# A nanobody against a DUF2190 family protein

The target was a DUF2190 family protein from a Patescibacteria bacterium.

Target sequence: MADEIRLSYSLHVVNGFFSLGPQSVSLQIDQAAIGRAGHAQSIGFAAAEIVDFGDIATNGYLVMRNLDDTNYVTWGPDNGVAGIQVMGKLKPGEVAIFRVAPTIVMYAQADTAAVLLDVYLLED

Starting nanobody (VHH): QVQLVESGGGLVQPGGRLRLSCAASGFTSDIYTMQWYRQSPGTERELVAAINLEDDLTDYGDSVKGRFTISRDNAKTTVYLEMNSLKPEDTATYYCSARDDYGQYWGRGTQVTVSS

A model of the two together, with the target as the first chain:
């Protein structure tokens, strides 16, 4: 089978006199394996926590969504000293969708109070 | 030029107490959280205590809960760790850390040794 994953998005920005888009992308992507995992995970503020990708042999597409209404979460790989090499931030309601490295361990940490992080991983 | 300076470490007998301080400078008012971590040789750095700077919500590592208290100075970005009922297994280098939008920052650490 082919094109098991269908991903589409649109980006349109209007801010004062600035206008960008609409930028529309549709992708059809193969998934050779059938593995998938999904859950909601509470991410606290006190320390960086491993984002649980589930029992997936080889990472493929990751979806992370911050389900909190107020607090944000930062995410990225281990920085080697009990912290995060910050790659990104999800403000309330925001989502990140991208292919991750096959064996990466993702860390996340909330700003000042725990957030519920929606996590989906598709095996590559 | 973010700086975190720990002080108050030393040698103490089992059952004793110490108070660590960490002064932060070079930050904007955007620091969200400050923490204490510790590390013994051959081990990973572990969380001891955390406090958010918004409403002073705290959290503690399981091994120190009930014995250690994190707090802060209302007027300055300074945090304290009150360490009571110290045990030999609390012997470690204690590091202060702080978080803002850009990442996590560390002090150089202060040694705490609990020994007879």
């Amino acid at each position: 089978m082919a094109d098991e994953i269908r991903l589409s998005y649109s980006l349109h920005v209007v801010n004062g006199f600035f206008s960008l888009g609409p930028q529309s992308v549709s992708l059809q992507i193969d998934q050779a394996a059938i593995g998938r995992a999904g859950h909601a995970q509470s991410i606290g503020f006190a320390a960086a926590e491993i984002v649980d990708f589930g029992d997936i042999a080889t990472n493929g597409y990751l979806v992370m969504r911050n389900l909190d209404d107020t607090n944000y979460v930062t995410w990225g790989p281990d920085n080697g000293v009990a912290g995060i090499q910050v790659m990104g931030k999800l403000k309330p309601g925001e989502v990140a969708i991208f292919r991750v490295a096959p064996t990466i361990v993702m860390y996340a940490q909330a700003d000042t109070a725990a957030v519920l992080l929606d996590v989906y991983l598709l095996e590559d | 030029q973010v700086q975190l300076v720990e002080s108050g470490g030393g040698l103490v007998q089992p059952g004793g107490r110490l108070r660590l301080s960490c002064a932060a400078s070079g930050f904007t008012s955007d620091i969200y959280t400050m923490q204490w971590y510790r590390q013994s040789p051959g081990t990973e750095r572990e969380l001891v205590a955390a406090i958010n700077l918004e409403d002073d919500l705290t959290d503690y590592g399981d091994s120190v809960k009930g014995r250690f208290t994190i707090s802060r100075d209302n007027a300055k970005t300074t945090v304290y760790l009150e360490m009571n009922s110290l045990k030999p297994e609390d012997t470690a280098t204690y590091y202060c850390s702080a978080r803002d939008d850009y990442g996590q920052y560390w002090g150089r650490g202060t040694q705490v040794t609990v020994s007879s």

Nothing was measured in the laboratory: all structures and binding outcomes here were computed.

## CDR2 and the target's Phe45

Round 1 made the swap p.Leu57Arg in the nanobody (numbered sequentially along the chain), and it ranked far worse than the starting design, the initial reference. Leu57, in CDR2, had rested against the target's Phe45, a natural pairing of aliphatic and aromatic side chains. The variant could not be placed reliably, so arginine's contacts were unknown.

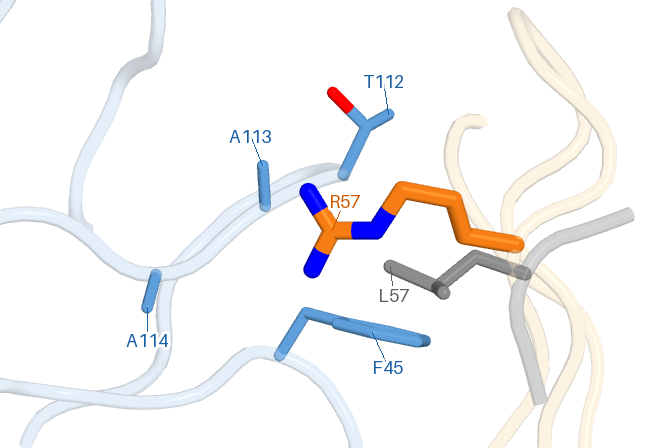
The swap p.Leu57Arg, with the old side chain gray, the new one orange, and target residues Phe45, Thr112, Ala113 and Ala114 blue. These views use one predicted model apiece and draw its polar contacts as dashes; the text counts only contacts that most of the models share.

Round 2 combined p.Glu54Gly + p.Arg99Gln + p.Asp101Asn, and computed binding went down sharply. Glu54 in CDR2 had hydrogen-bonded to target Thr112. In CDR3, Arg99 had bonded to target Gln109 and the Ala110 backbone, and Asp101 to target Tyr72. All three charges disappeared together and no dependable complex emerged, so no single swap could be blamed.

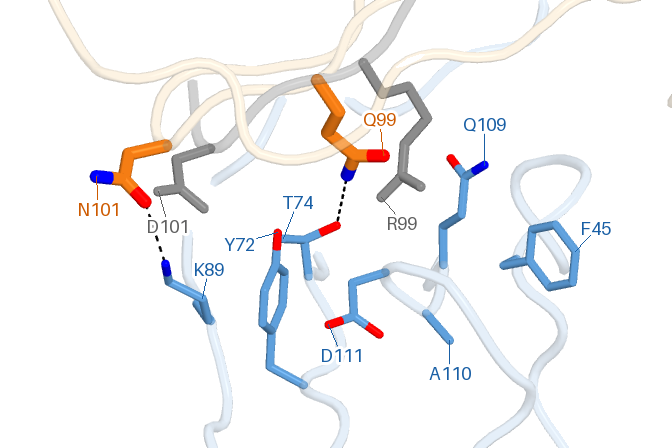
The swaps p.Arg99Gln + p.Asp101Asn, with target residues including Tyr72, Gln109 and Ala110.

With p.Asn52Thr in round 3, the modelled interaction got much weaker. Asn52 had lain against the target's Phe45 and Thr112 and hydrogen-bonded to the Thr112 backbone. The shorter threonine may have been unable to reach that backbone, though the predicted structure was too uncertain to check.

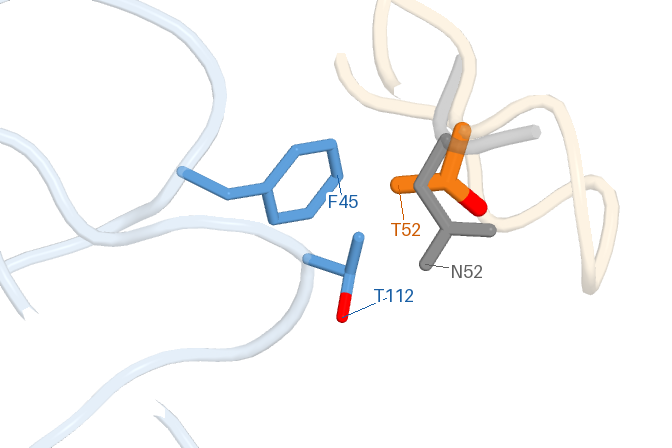
The swap p.Asn52Thr beside target Phe45 and Thr112.

Round 4, p.Leu57Gln, ranked far worse and gave no trustworthy binding geometry. Glutamine is neutral, so charge alone could not explain both results at this position. In the starting design, leucine's nonpolar contact with target Phe45 seemed hard to replace with a polar side chain.

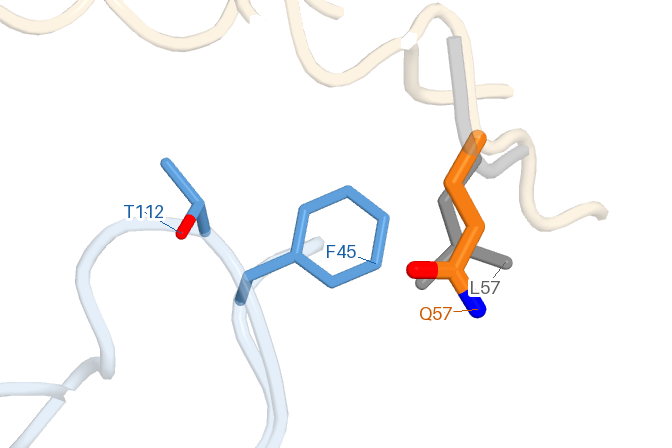
The swap p.Leu57Gln beside target Phe45 and Thr112.

In round 5, p.Thr58Val left computed binding about the same. Both of these similarly shaped residues only grazed target Phe45, so trading a hydroxyl for a methyl probably mattered little. The starting design remained the reference.

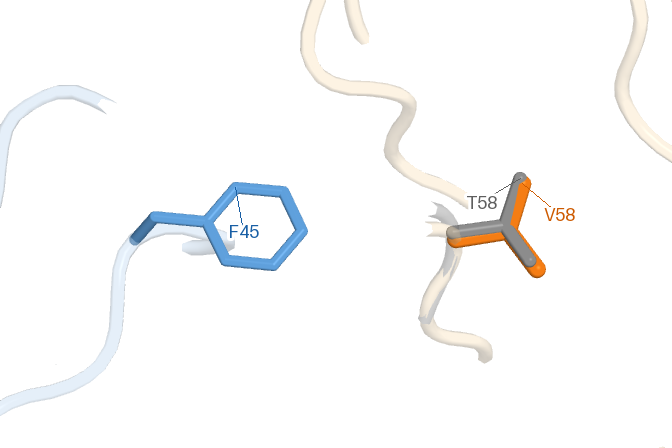
The swap p.Thr58Val near target Phe45.

## The CDRs along the target's Gln109 to Thr112

Round 6 tried p.Arg99Tyr, which ranked about level with the reference and was not kept. Tyrosine still leaned on target Gln109, and it replaced arginine's hydrogen bonds with bonds to target Thr74 and the Gln109 backbone. Elsewhere, framework Arg45 left target Ala82, and binder Asp101 lost its bond to target Tyr72. A positive charge at position 99 appeared dispensable when another long side chain supplied hydrogen bonds.

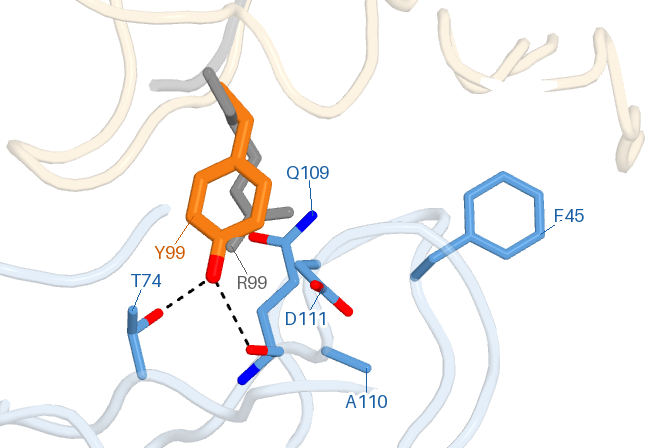
The swap p.Arg99Tyr among target Phe45, Thr74, Gln109, Ala110 and Asp111.

Round 7 brought p.Tyr32Trp + p.Thr33Asp + p.Asp59Ser, and computed binding fell steeply. In CDR1, Tyr32 had hydrogen-bonded to target Tyr72 and nestled against target Tyr72, Asp111 and Thr112, while Thr33 had touched target Phe45. Asp59 in CDR2 had met target Ala46. A bulkier ring or a carboxylate beside phenylalanine could have been costly, but the swaps were not separated and no credible placement was found.

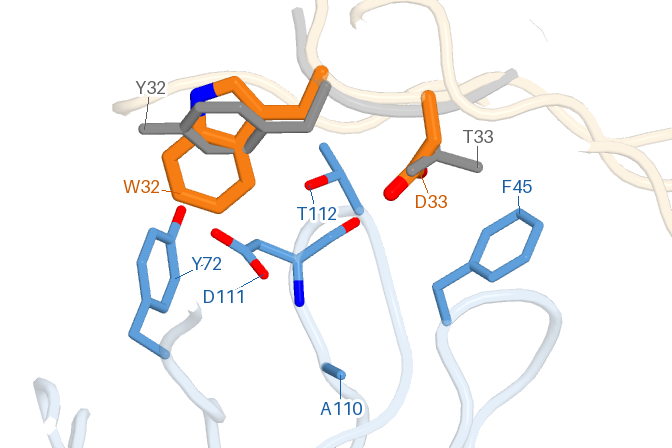
The swaps p.Tyr32Trp + p.Thr33Asp laid onto the earlier design's pose, near target Phe45, Tyr72, Asp111 and Thr112.

Round 8 brought p.Tyr32Leu + p.Asn52Thr + p.Leu57Arg, and the modelled interaction got stronger, making this the new reference. Leu32 touched target Asp111 but gave up the bond to target Tyr72. Thr52 stayed against target Phe45 and Thr112, while Arg57 lay along Phe45 and took over the hydrogen bond to the Thr112 backbone. In CDR3, Arg99 added a bond to the target's Gln109 backbone, and Asp101 and Tyr102 settled against target Tyr72 and Val86, respectively. Binder Arg45 lost contact with target Ala82, and binder Glu54 lost its bond to target Thr112.

Two of these swaps had each ranked far worse alone. Plausibly, the smaller Thr52 freed a backbone site that Arg57 could then use, although a contribution from Leu32 could not be excluded.

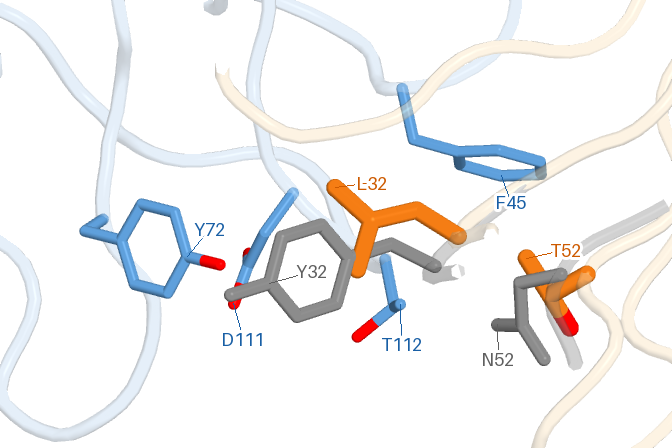
The swaps p.Tyr32Leu + p.Asn52Thr with target Phe45, Tyr72, Asp111 and Thr112.

In round 9, p.Gln35Tyr + p.Glu54Thr + p.Arg99Leu ranked far worse than this reference. Gln35 had bonded to the target's Ala46 backbone, and Glu54 had only skimmed target Thr112. Arg99 had bonded to target Gln109 and the backbone from Gln109 to Asp111. Leucine's side chain cannot make such bonds, a possible cause that the unreliable structure could not confirm.

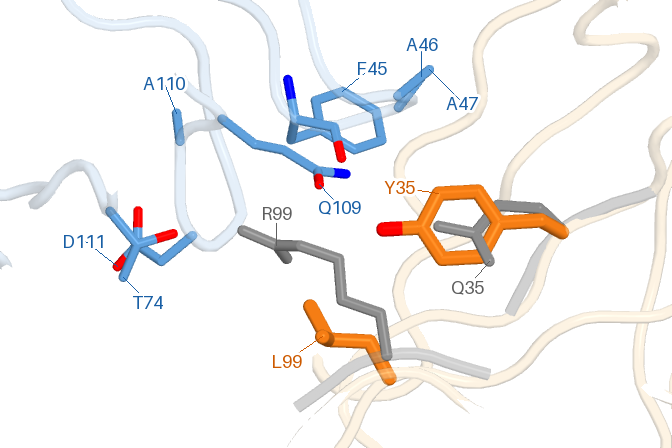
The swaps p.Gln35Tyr + p.Arg99Leu laid onto the earlier design's pose, near target Ala46, Gln109, Ala110 and Asp111.

## Around the target's Thr112 and Lys89

With p.Asp55Glu in round 10, computed binding went up, and the swap joined the reference. Asp55 in CDR2 had made no lasting contact, whereas Glu55 touched target Thr112 and hydrogen-bonded to it. The extra methylene probably gave the same charge the reach it needed. Meanwhile, binder Arg99 lost its bond to the target's Gln109 backbone.

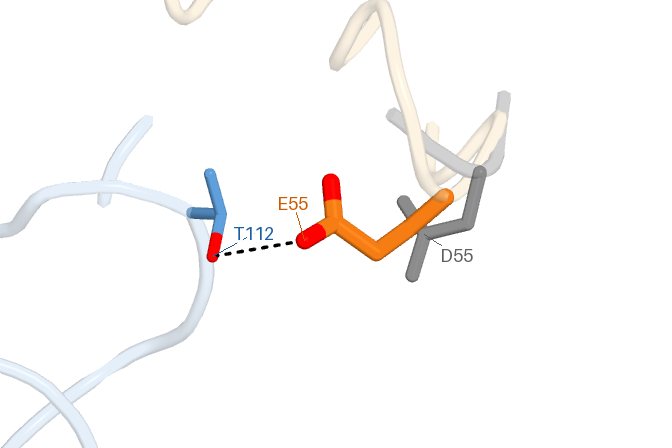
The swap p.Asp55Glu beside target Thr112.

Round 11, p.Gln35Leu + p.Thr52Tyr + p.Asp101His, made the modelled interaction much weaker. Asp101 had hydrogen-bonded to target Tyr72 and formed a salt bridge with target Lys89, which histidine could not reproduce. Leu35 lacked the amide that had bonded to target Ala46, and Tyr52 may have crowded target Phe45 and Thr112. With no convincing complex, each explanation remained conjecture.

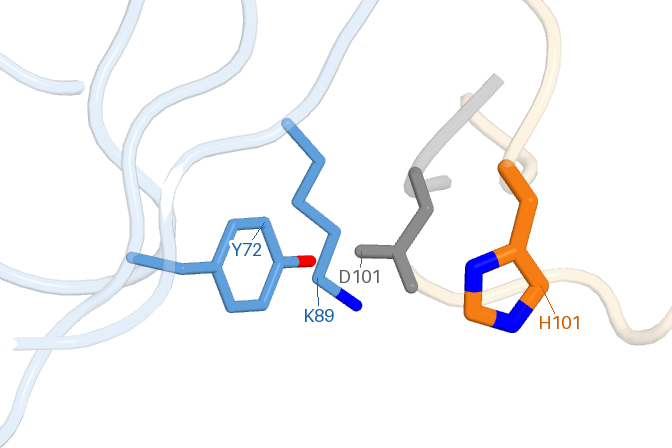
The swap p.Asp101His with target Tyr72 and Lys89.

Round 12 tested p.Leu32Ile + p.Thr33Asp + p.Tyr102Trp, which ranked far worse. Ile32 kept contact with target Asp111 but not Thr112, while Trp102 reached target Lys89 as well as Val86. Binder Arg99 gained a bond to the target's Phe45 backbone, but binder Asp59 and Asp101 no longer pressed against target Phe45 and Tyr72, respectively. Asp33, like threonine, only brushed target Phe45 and Asp111. Repulsion from Asp111 was possible, but the contacts did not clearly explain so large a drop.

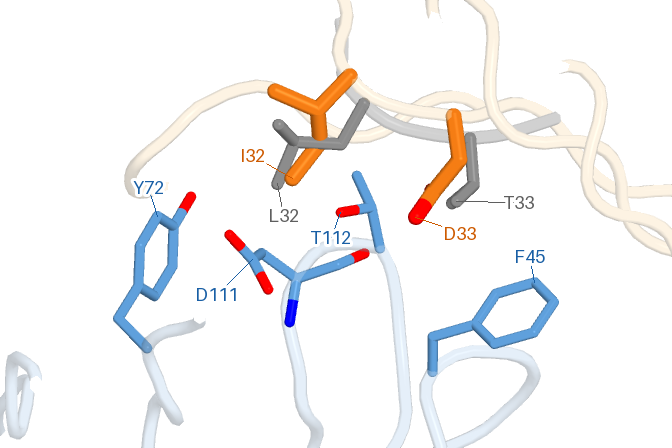
The swaps p.Leu32Ile + p.Thr33Asp near target Phe45, Tyr72, Asp111 and Thr112.

## CDR3 at the target's Gln109, and the neighbouring loops

After p.Ala50Val + p.Arg99Thr + p.Gln104Asn in round 13, computed binding dropped a long way. Ala50 had sat against target Ala46, and Gln104 had scarcely reached target Ala82 and Gly83. Threonine was probably too short for Arg99's bonds to the target's Ala110 and Asp111 backbone, and valine may have been too bulky. The variant's position was too uncertain to tell.

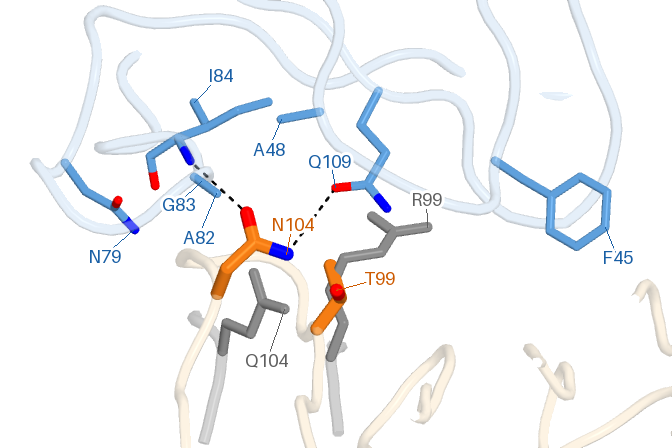
The swaps p.Arg99Thr + p.Gln104Asn, with target residues including Phe45, Ala82, Gly83 and Gln109.

Round 14 made the single swap p.Arg99Lys, and it ranked worse. Lysine kept the charge and the contact with target Gln109 but lost the backbone bonds, suggesting that arginine's branched hydrogen-bonding group mattered more than its charge. Binder Leu32 and Asp59 also parted from target Asp111 and Phe45, respectively, and binder Glu55 lost its bond to target Thr112.

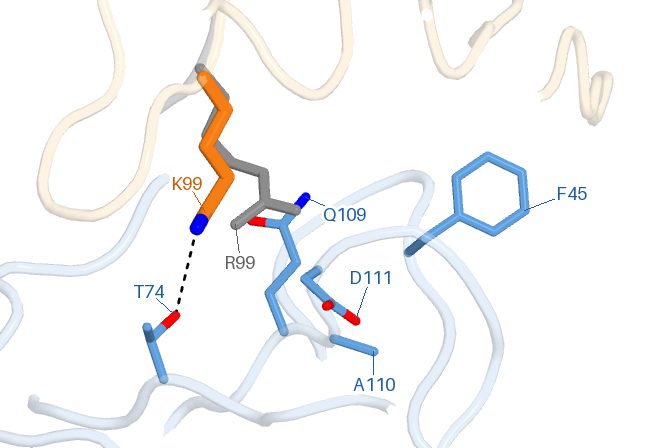
The swap p.Arg99Lys among target Phe45, Thr74, Gln109, Ala110 and Asp111.

In round 15, p.Asp30Arg + p.Ile31Leu + p.Asp56Gly ranked better and became the reference. None of these CDR1 and CDR2 positions held a steady target contact before or after. Binder Tyr102 gained contact with target Lys89, while binder Leu32 left target Asp111. The bonds from binder Glu55 to target Thr112 and from binder Arg99 to the target's Asp111 backbone also went. These contacts did not explain the gain; altered loop shape or reduced negative charge might have contributed.

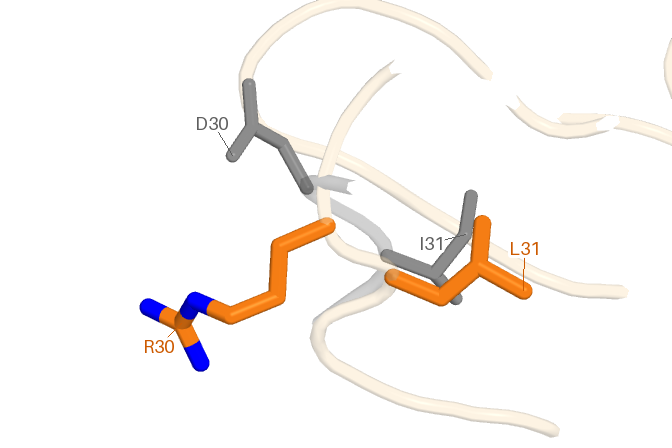
The swaps p.Asp30Arg + p.Ile31Leu, with no target residue close enough to draw.

Round 16 tried p.Arg99Leu alone, and the modelled interaction became far weaker. Leucine still touched target Gln109 but could not hydrogen-bond to it or to the Ala110 backbone, and binder Tyr102 lost target Lys89. Packing alone seemed insufficient at position 99, consistent with the lysine and tyrosine results.

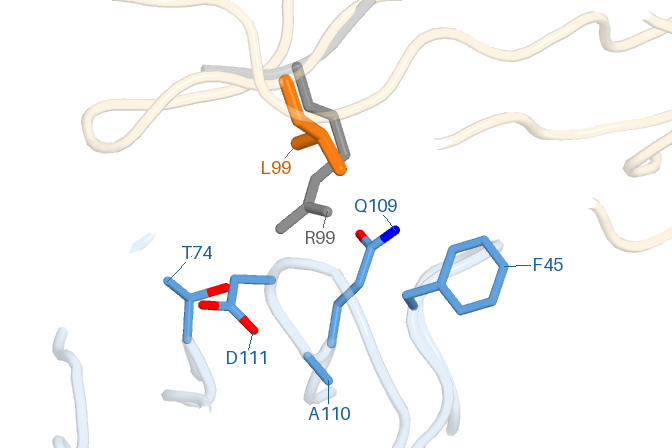
The swap p.Arg99Leu among target Phe45, Thr74, Gln109, Ala110 and Asp111.

## Beside the target's Phe45 and Ala46

With the reversion p.Thr52Asn in round 17, computed binding went down. Asn52 regained its bond to the target's Thr112 backbone, but binder Arg57 lost its own, and binder Glu55 no longer touched Thr112. Binder Thr33 gained contact with target Phe45. Asn52 and Arg57 apparently competed for the same backbone site, which would also fit round 1.

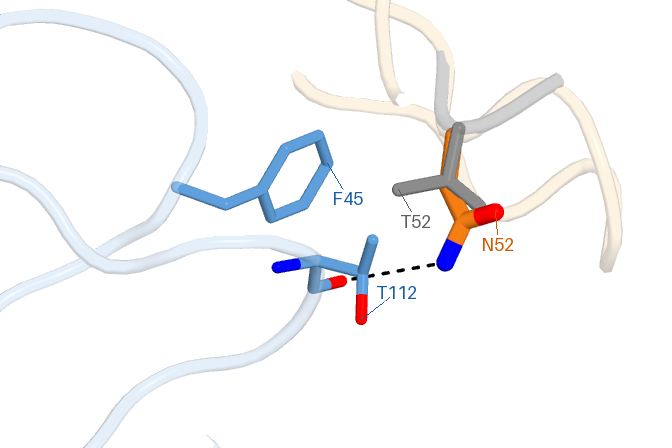
The swap p.Thr52Asn beside target Phe45 and Thr112.

Round 18, p.Gln35Thr, left the ranking essentially unchanged and was not kept. Threonine lost the bond to the target's Ala46 backbone, framework Leu47 left target Ala47, and binder Arg99 traded its bond to target Gln109 for one to the Phe45 backbone. Binder Leu32 regained target Asp111 and Thr112, so gains may have offset losses.

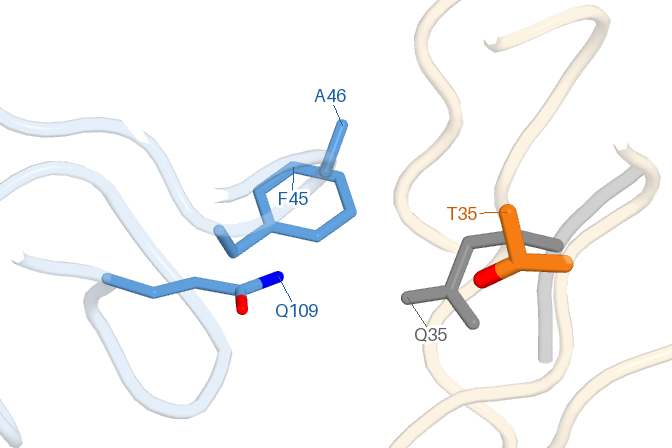
The swap p.Gln35Thr near target Phe45, Ala46 and Gln109.

## The whole interface

The best design came from round 15 and carried p.Asp30Arg + p.Ile31Leu + p.Tyr32Leu + p.Asn52Thr + p.Asp55Glu + p.Asp56Gly + p.Leu57Arg. It ranked far better than the start, and its interface was predicted with moderate confidence.

Final nanobody: QVQLVESGGGLVQPGGRLRLSCAASGFTSRLLTMQWYRQSPGTERELVAAITLEEGRTDYGDSVKGRFTISRDNAKTTVYLEMNSLKPEDTATYYCSARDDYGQYWGRGTQVTVSS

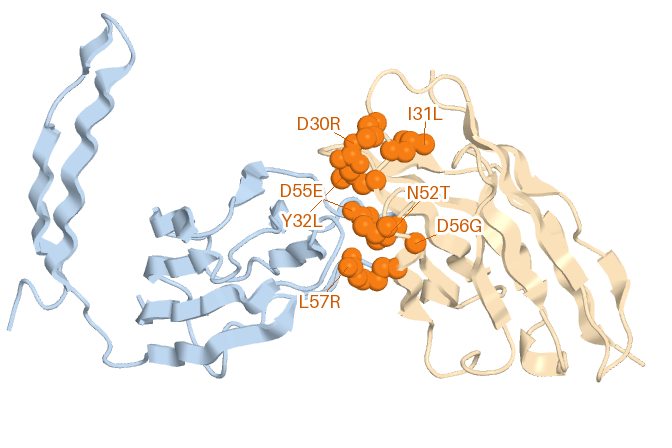
The final complex, with the target pale blue, the binder pale orange, and side chains that differ from the start as orange spheres.

The predictions favored a CDR2 that covered the target's Phe45 and hydrogen-bonded to its Thr112 backbone, best achieved by Thr52 with Arg57, introduced alongside Leu32. Glutamate served better than aspartate at binder position 55. Position 99 called for a long side chain able to bond to the target backbone around Gln109: arginine or, in the starting design, tyrosine. Binder Asp101 supplied a polar partner for target Tyr72, and Tyr102 an aromatic surface for target Val86 and Lys89. Framework Tyr37, Leu47 and Trp106, never varied, covered the target's Ala46, Ala47 and Ala82.

The predictions disfavored lysine or leucine at binder position 99, arginine or glutamine at 57 while Asn52 remained, and Thr52 introduced alone. Aspartate at 33 was also suspect, though it was only tried alongside other swaps.